The target is a bacterial acyl-CoA dehydrogenase family protein.

Target sequence: MNFDLTDDQQAFADTAKQFAEQELAPHAAKWDREHIFPKEVIQKAGELGFCSLYSPEDEGGMGLSRLDSSIIFEQLAMGCTTTTAMLTIHNMATWMVATWGTRAAKDKWCPSLVTGEK

Starting minibinder sequence: SSELLRRQLEEAIEEAEEEPTEDTVLELIYNMAVVFFFFPDGDPDGPVKPLFKRGMAVIDDYVEREDN

All structures and outcomes described here come from computation, not measurement.

The first mutant is Y30L/F36Y/D60Q. Binder Tyr30, in helix 2, hydrogen-bonds to target His90 and the Lys118 backbone; Phe36 lies against target Met92, Trp95 and Trp100, and Asp60, in helix 3, against Thr102. For predicted binding, the combination is very harmful. No reliable pose emerges, so lost hydrogen bonding is only a possible cause. The starting design remains the incumbent.

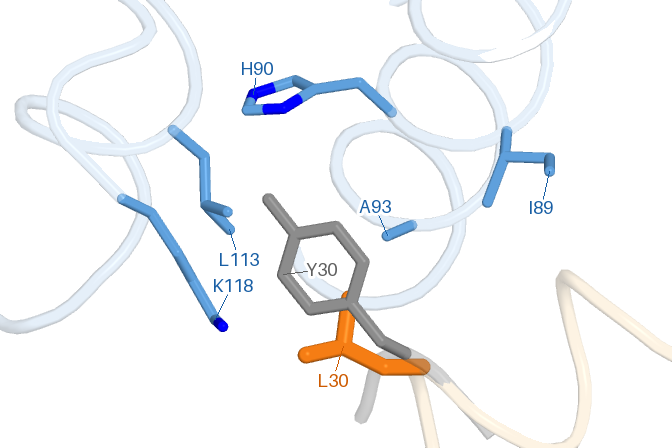
Y30L near target His90, Ala93 and Lys118, with the old side chain gray, the new one orange and target residues blue. These views use one predicted model apiece and draw its polar contacts as dashes; the text follows the consensus of the predictions, so the two can differ.

V25A/M56R/V63K changes binder residues touching target Trp109, Trp100 and the Ala104/Ala105/Lys108/Trp109 patch, respectively. It pushes predicted binding sharply downward and is discarded. The complex cannot be placed confidently; positive charges may suit these largely nonpolar surfaces poorly.

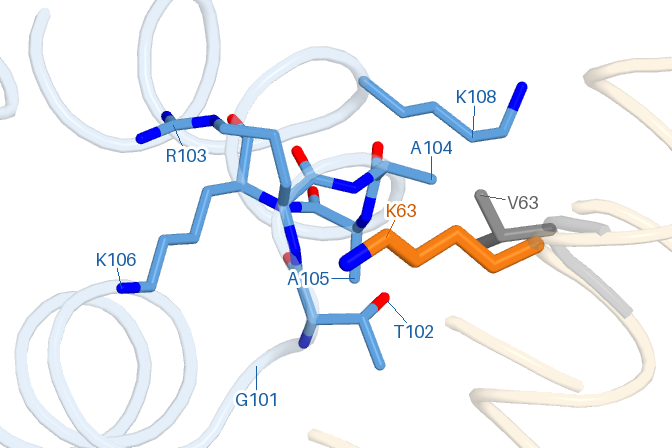
V63K, laid onto the earlier design's pose, near target Ala104, Ala105 and Lys108.

P40G replaces a binder loop proline that has no persistent target contact. Predicted binding goes up, and this mutant becomes the incumbent. Gly40 makes no steady contact either, but binder Glu22 gains a salt bridge to target Lys108 and contact with Trp109, while Phe36, Phe37 and Met56 lose some packing. A more flexible loop may let the helices reseat.

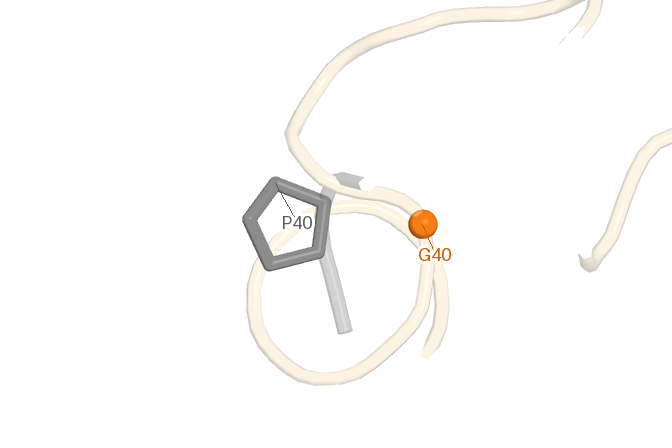
P40G, with no target residue close enough to be drawn.

E22D/Y30M alters binder Glu22, which pairs with target Lys108 and Lys118, and the hydrogen-bonding Tyr30. The predicted effect is an impairment, so the incumbent stays. Asp22 keeps the Lys108 bridge but not the other, and Met30 touches only target Ala93. Losing both links to Lys118 together may be the cost.

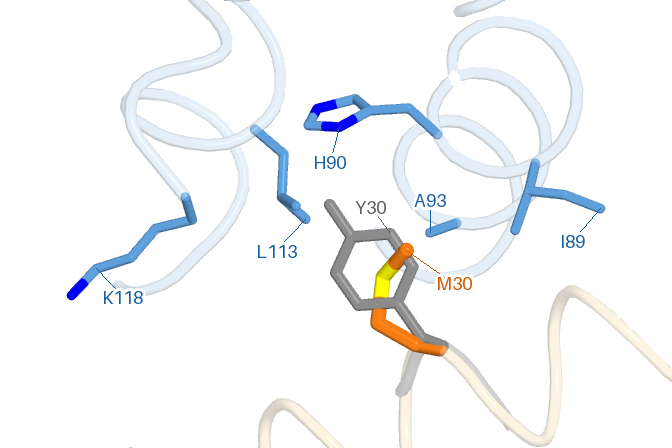
Y30M near target His90, Ala93 and Lys118.

In L26W/F37W/Y62L, binder Leu26 starts against target Trp109 and Lys118, Phe37 against Met92 and Trp95, and Tyr62 against Trp109. With these mutations, the target is expected to find the binder a looser partner, and they are dropped. Trp26 additionally reaches target Ser112 and Leu113, Trp37 moves to Thr88 and Ile89, and Leu62 retains Trp109. Binder Tyr30 loses packing and its bond to the Lys118 backbone, perhaps displaced by the added bulk.

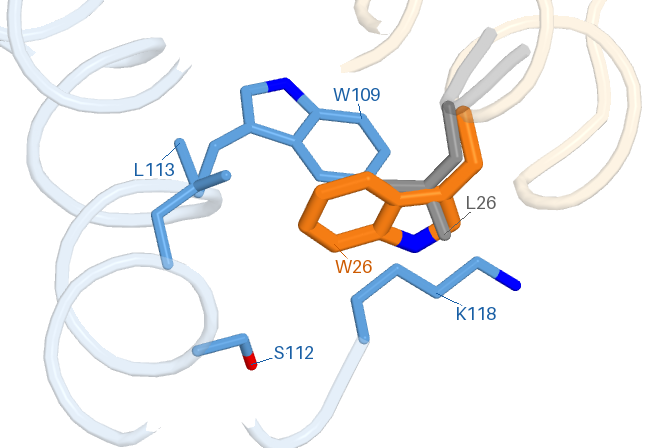
L26W beside target Trp109, Ser112, Leu113 and Lys118.

L26A/F37N shrinks two of those same binder residues, on target Trp109/Lys118 and Met92/Trp95. For modelled binding, the pair is harmful and is not kept. Ala26 touches only target Trp109 and Asn37 only Ile89, while binder Glu66 loses its salt bridge to Lys108. Asn37 finds no hydrogen bond here to offset the lost packing, which may matter.

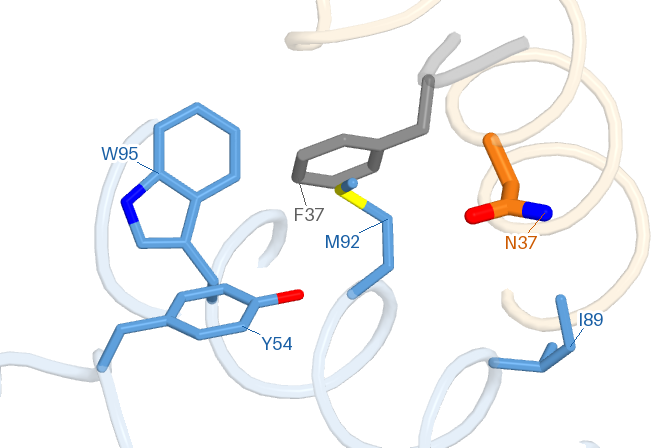
F37N near target Ile89, Met92 and Trp95.

P44A/Y62K/V63L changes binder loop residue Pro44, on target Trp100, along with Tyr62, on Trp109, and Val63, on Ala104 and Lys108. It moves predicted binding downward, leaving the incumbent in place. Leu63 meets target Ala105, Lys108 and Trp109, but Ala44 and Lys62 make no lasting contact. Uncovering the tryptophans is a plausible cause.

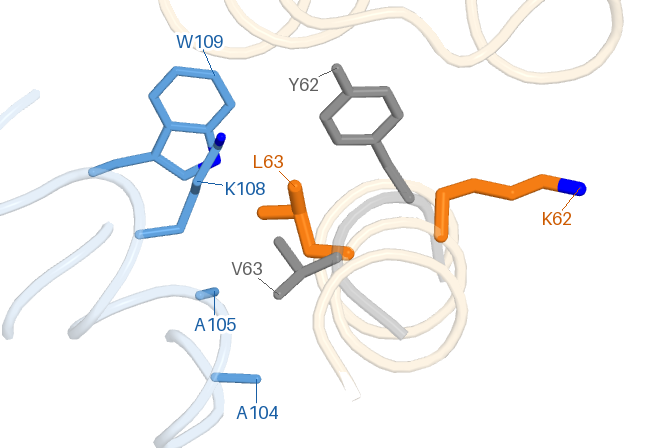
V63L and Y62K near target Ala104, Ala105, Lys108 and Trp109.

L26I/I59E/E66K involves binder Leu26, on target Trp109 and Lys118; Ile59, which grazes Ala105 and Trp109; and Glu66, paired with Lys108. Computed binding goes down, and the mutant is set aside. Ile26 keeps its partners and Glu59 hydrogen-bonds to target Trp109, but the charge reversal removes the Lys108 bridge. Binder Asp60 also loses a hydrogen bond to target Thr102. These losses probably outweigh the gain.

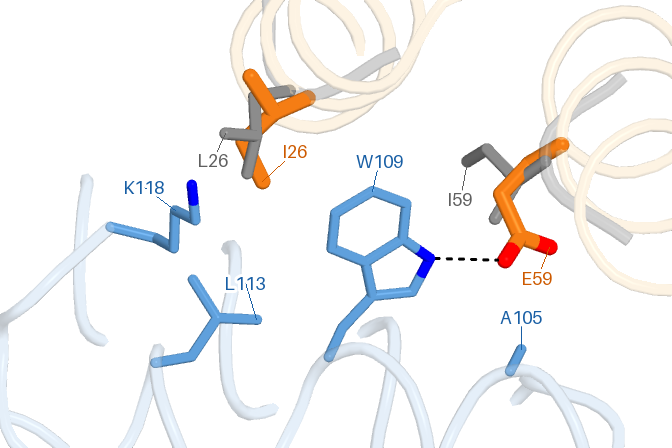
L26I and I59E near target Ala105, Trp109 and Lys118.

E22D/V34A/F36L shortens binder Glu22, paired with target Lys108 and Lys118; Val34, at the edge of Ile89; and Phe36, on Trp95, Met96 and Trp100. The prediction is an improvement, giving a new incumbent. Asp22 holds target Lys108 and Trp109, Ala34 still brushes Ile89, and Leu36 rests on Met92 and Met96. Binder Ile29 now reaches Met96 too. Smaller side chains may seat helix 2 better, though no mutation can be credited alone.

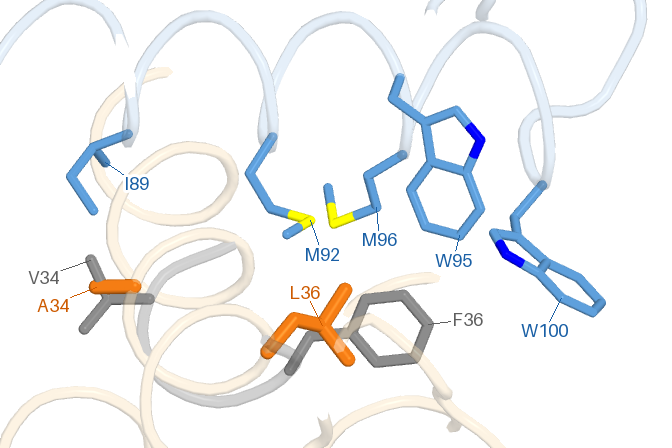
F36L and V34A near target Ile89, Met92, Met96 and Trp100.

L4Y/F37N changes binder Leu4, in helix 1 and without steady target contact, and Phe37, now on target Thr88, Ile89 and Met92. The target is expected to find this an essentially unchanged partner, and the incumbent stands. Tyr4 stays off the interface. Asn37 touches target Met92 and this time hydrogen-bonds to Thr88, which may compensate for the missing ring.

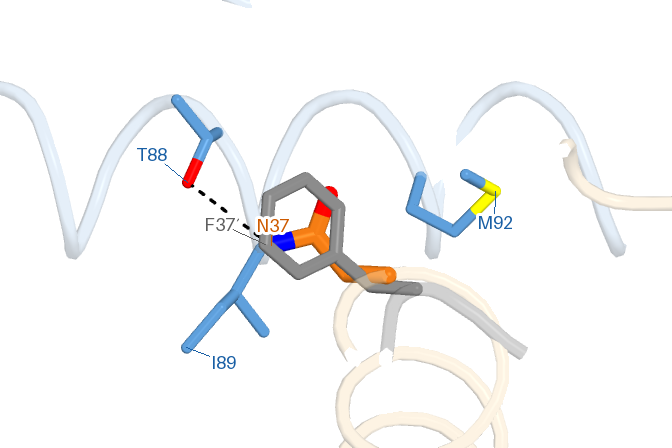
F37N beside target Thr88, Ile89 and Met92.

A33V/F52H/V63F replaces binder Ala33, against target Met92 and Ala93; Phe52, against Met96 and Trp100; and Val63, against Ala104, Ala105 and Lys108. For predicted binding, the set is severely harmful and is rejected. No dependable pose is obtained. Crowding at 33 or 63, or polarity at 52, could each be responsible.

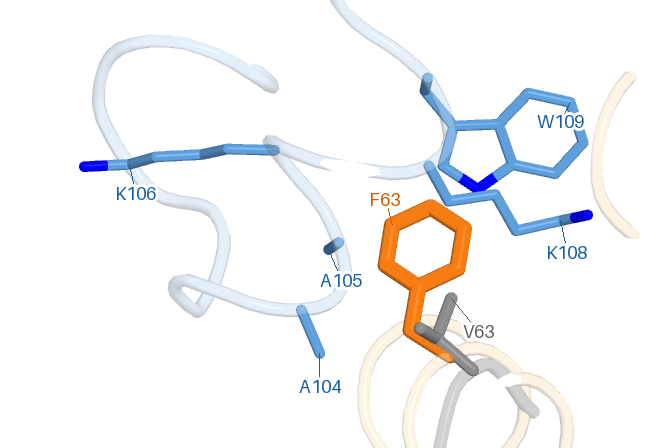
V63F, laid onto the earlier design's pose, near target Ala104, Ala105, Lys108 and Trp109.

A33I/F38L/V63L revisits binder Ala33 and Val63, with the same neighbors, and changes Phe38, which touches target Ile89. It drives predicted binding far downward and is abandoned. Again the pose is uncertain. Since an earlier mutant with Leu63 did dock, suspicion leans toward a branched residue at 33, where the helices approach closely.

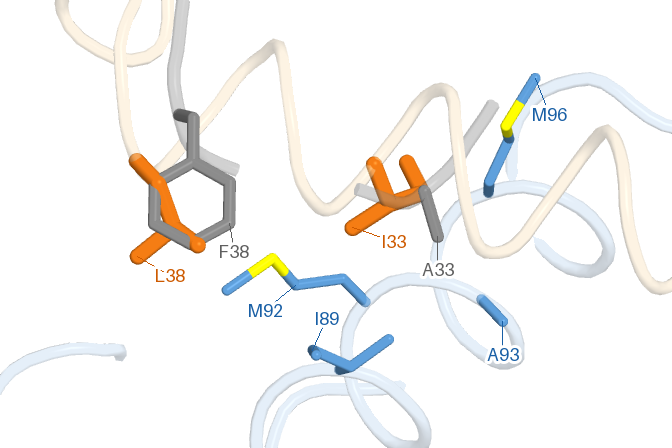
A33I and F38L near target Ile89, Met92 and Ala93.

M32F/A33G/D67E alters binder Met32, on target Met96; Ala33, on Met92 and Ala93; and Asp67, barely reaching Ala104. Modelled binding falls steeply, and the incumbent is retained. Phe32 and Glu67 keep the same neighbors, Gly33 makes only glancing contact, and binder Glu66 slips off target Lys108. These modest shifts do not explain so large a drop.

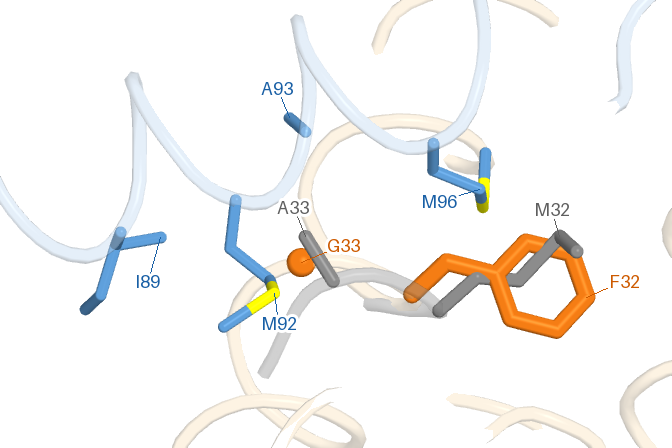
A33G and M32F near target Met92, Ala93 and Met96.

A33G/M56F/D67N changes binder Ala33 and Asp67 from the same starting contacts, plus Met56, which lies on target Met96 and Trp100. An improvement is predicted, and the mutant becomes the incumbent. Phe56 covers the same target pair, Gly33 and Asn67 touch only lightly, and binder Ala34 settles onto target Ile89. An aromatic ring may suit the methionine and tryptophan surface. Gly33 is evidently tolerable, which points to Phe32 or Glu67 in the preceding mutant.

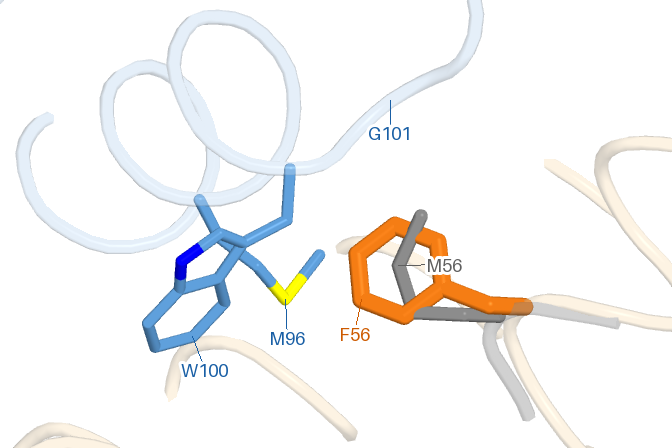
M56F beside target Met96, Trp100 and Gly101.

V25L/M32Y/A34I substitutes binder residues touching target Trp109, Met96 and Ile89, respectively. The target is expected to find this a much looser partner, so it is not adopted. Each new side chain keeps its neighbor, but binder Phe37 loses target Met92 and Val63 loses Lys108. Extra bulk may wedge the helices apart; both mutants with an aromatic residue at 32 fare badly.

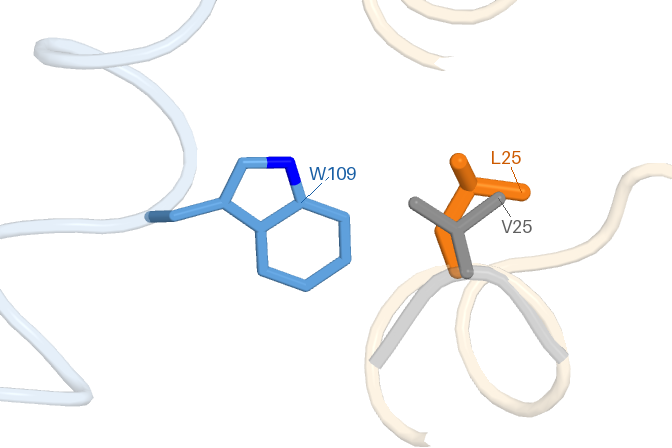
V25L against target Trp109.

F37N/D43P changes binder Phe37, on target Thr88 and Met92, and loop residue Asp43, which has no regular target contact. For predicted binding, the pair is beneficial and is carried forward as the incumbent. Asn37 keeps both neighbors and hydrogen-bonds to Thr88, while Pro43 packs against target Trp100. F37N brought no gain in earlier combinations, so proline against the indole ring is the likelier contributor, though it is not isolated.

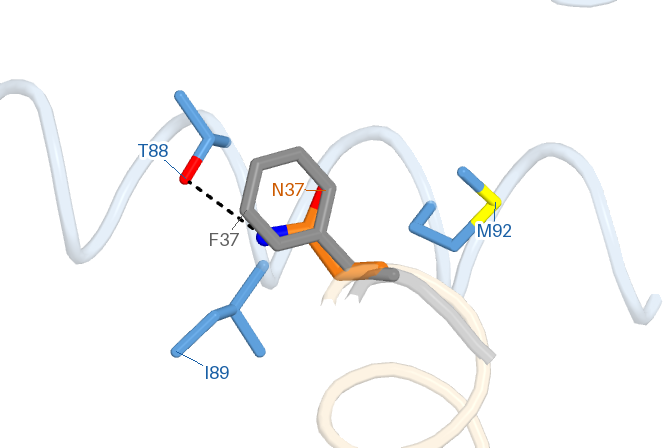
F37N near target Thr88, Ile89 and Met92.

L26A/Y30M replaces binder Leu26, on target Trp109 and Lys118, and Tyr30, bonded to His90 and the Lys118 backbone. It leaves predicted binding about level, and the incumbent stays. Ala26 retains target Trp109, Met30 lies on His90 and Ala93, and binder Ile29 gains Leu113. Nonpolar packing may make up for the hydrogen bonds in this background.

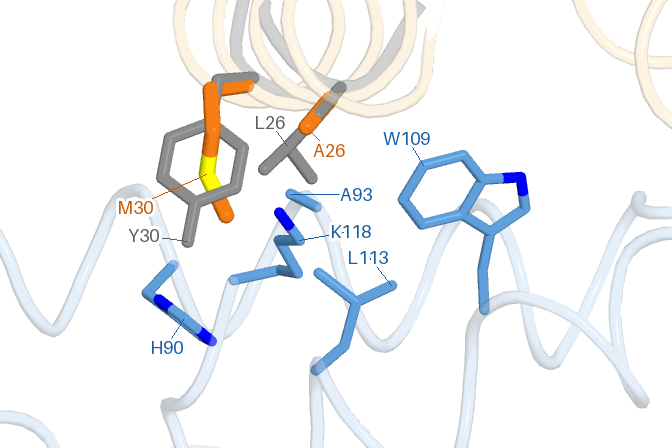
Y30M and L26A near target His90, Ala93, Trp109 and Lys118.

L26A/F39L/P50E combines the same truncation of binder Leu26 with changes at Phe39 and Pro50, neither in steady contact with the target. Computed binding stays put, and the mutant is not taken up. Ala26 touches only target Trp109, and Leu39 and Glu50 remain off the interface. Binder Tyr30 gains target Ile89 but loses its hydrogen bonds, again suggesting that they are dispensable here.

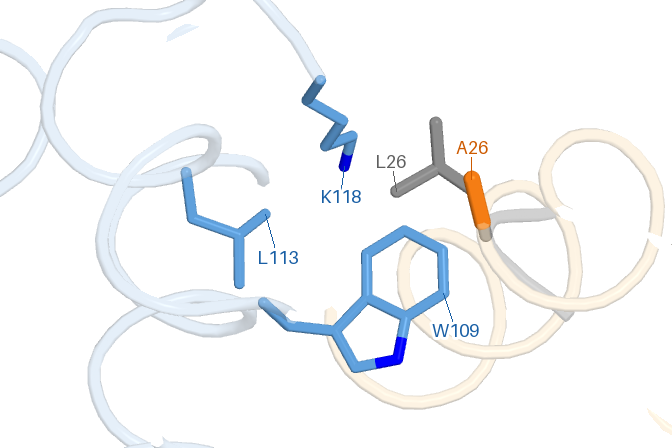
L26A near target Trp109, Leu113 and Lys118.

The best design carries E22D/A33G/V34A/F36L/F37N/P40G/D43P/M56F/D67N. It has a confidently modelled interface and is predicted to bind far better than the start.

Final sequence: SSELLRRQLEEAIEEAEEEPTDDTVLELIYNMGAVLNFFGDGPPDGPVKPLFKRGFAVIDDYVERENN

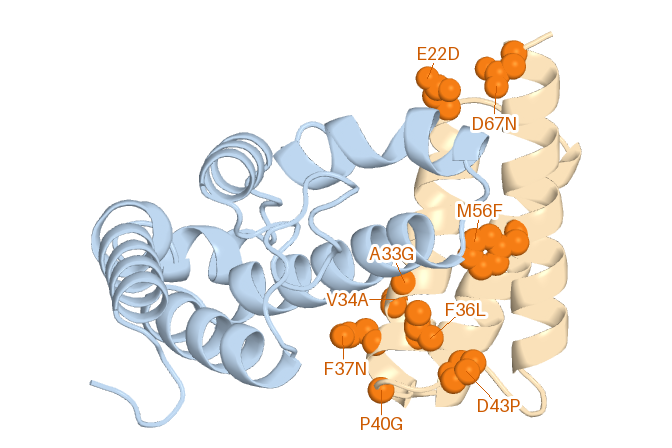
The final complex, with the target pale blue, the binder pale orange and side chains that differ from the start as orange spheres.

The predictions favor nonpolar cover for the target's Trp109, supplied by binder Val25, Leu26, Ile29 and Tyr62, and for its Met92/Met96/Trp100 surface, supplied by Met32, Leu36, Phe56 and the loop's Pro43 and Pro44. They favor small residues at binder positions 33 and 34, a compact valine at 63 and a flexible glycine at 40. Around this core, binder Asp22 and Glu66 pair with target Lys108, Asp41 pairs with Arg66, and Asn37 and Asp60 hydrogen-bond to Thr88 and Thr102. Binder Tyr30 bonds to target His90 and Lys118, although it and Leu26 appear replaceable in the final background.

The predictions disfavor aromatic residues at binder position 32, branched residues at 33, replacement of Val25 or Val63, and positive charge at 56, 62, 63 or 66. Apart from P40G, these preferences are inferred from combined mutations and may depend on the surrounding sequence.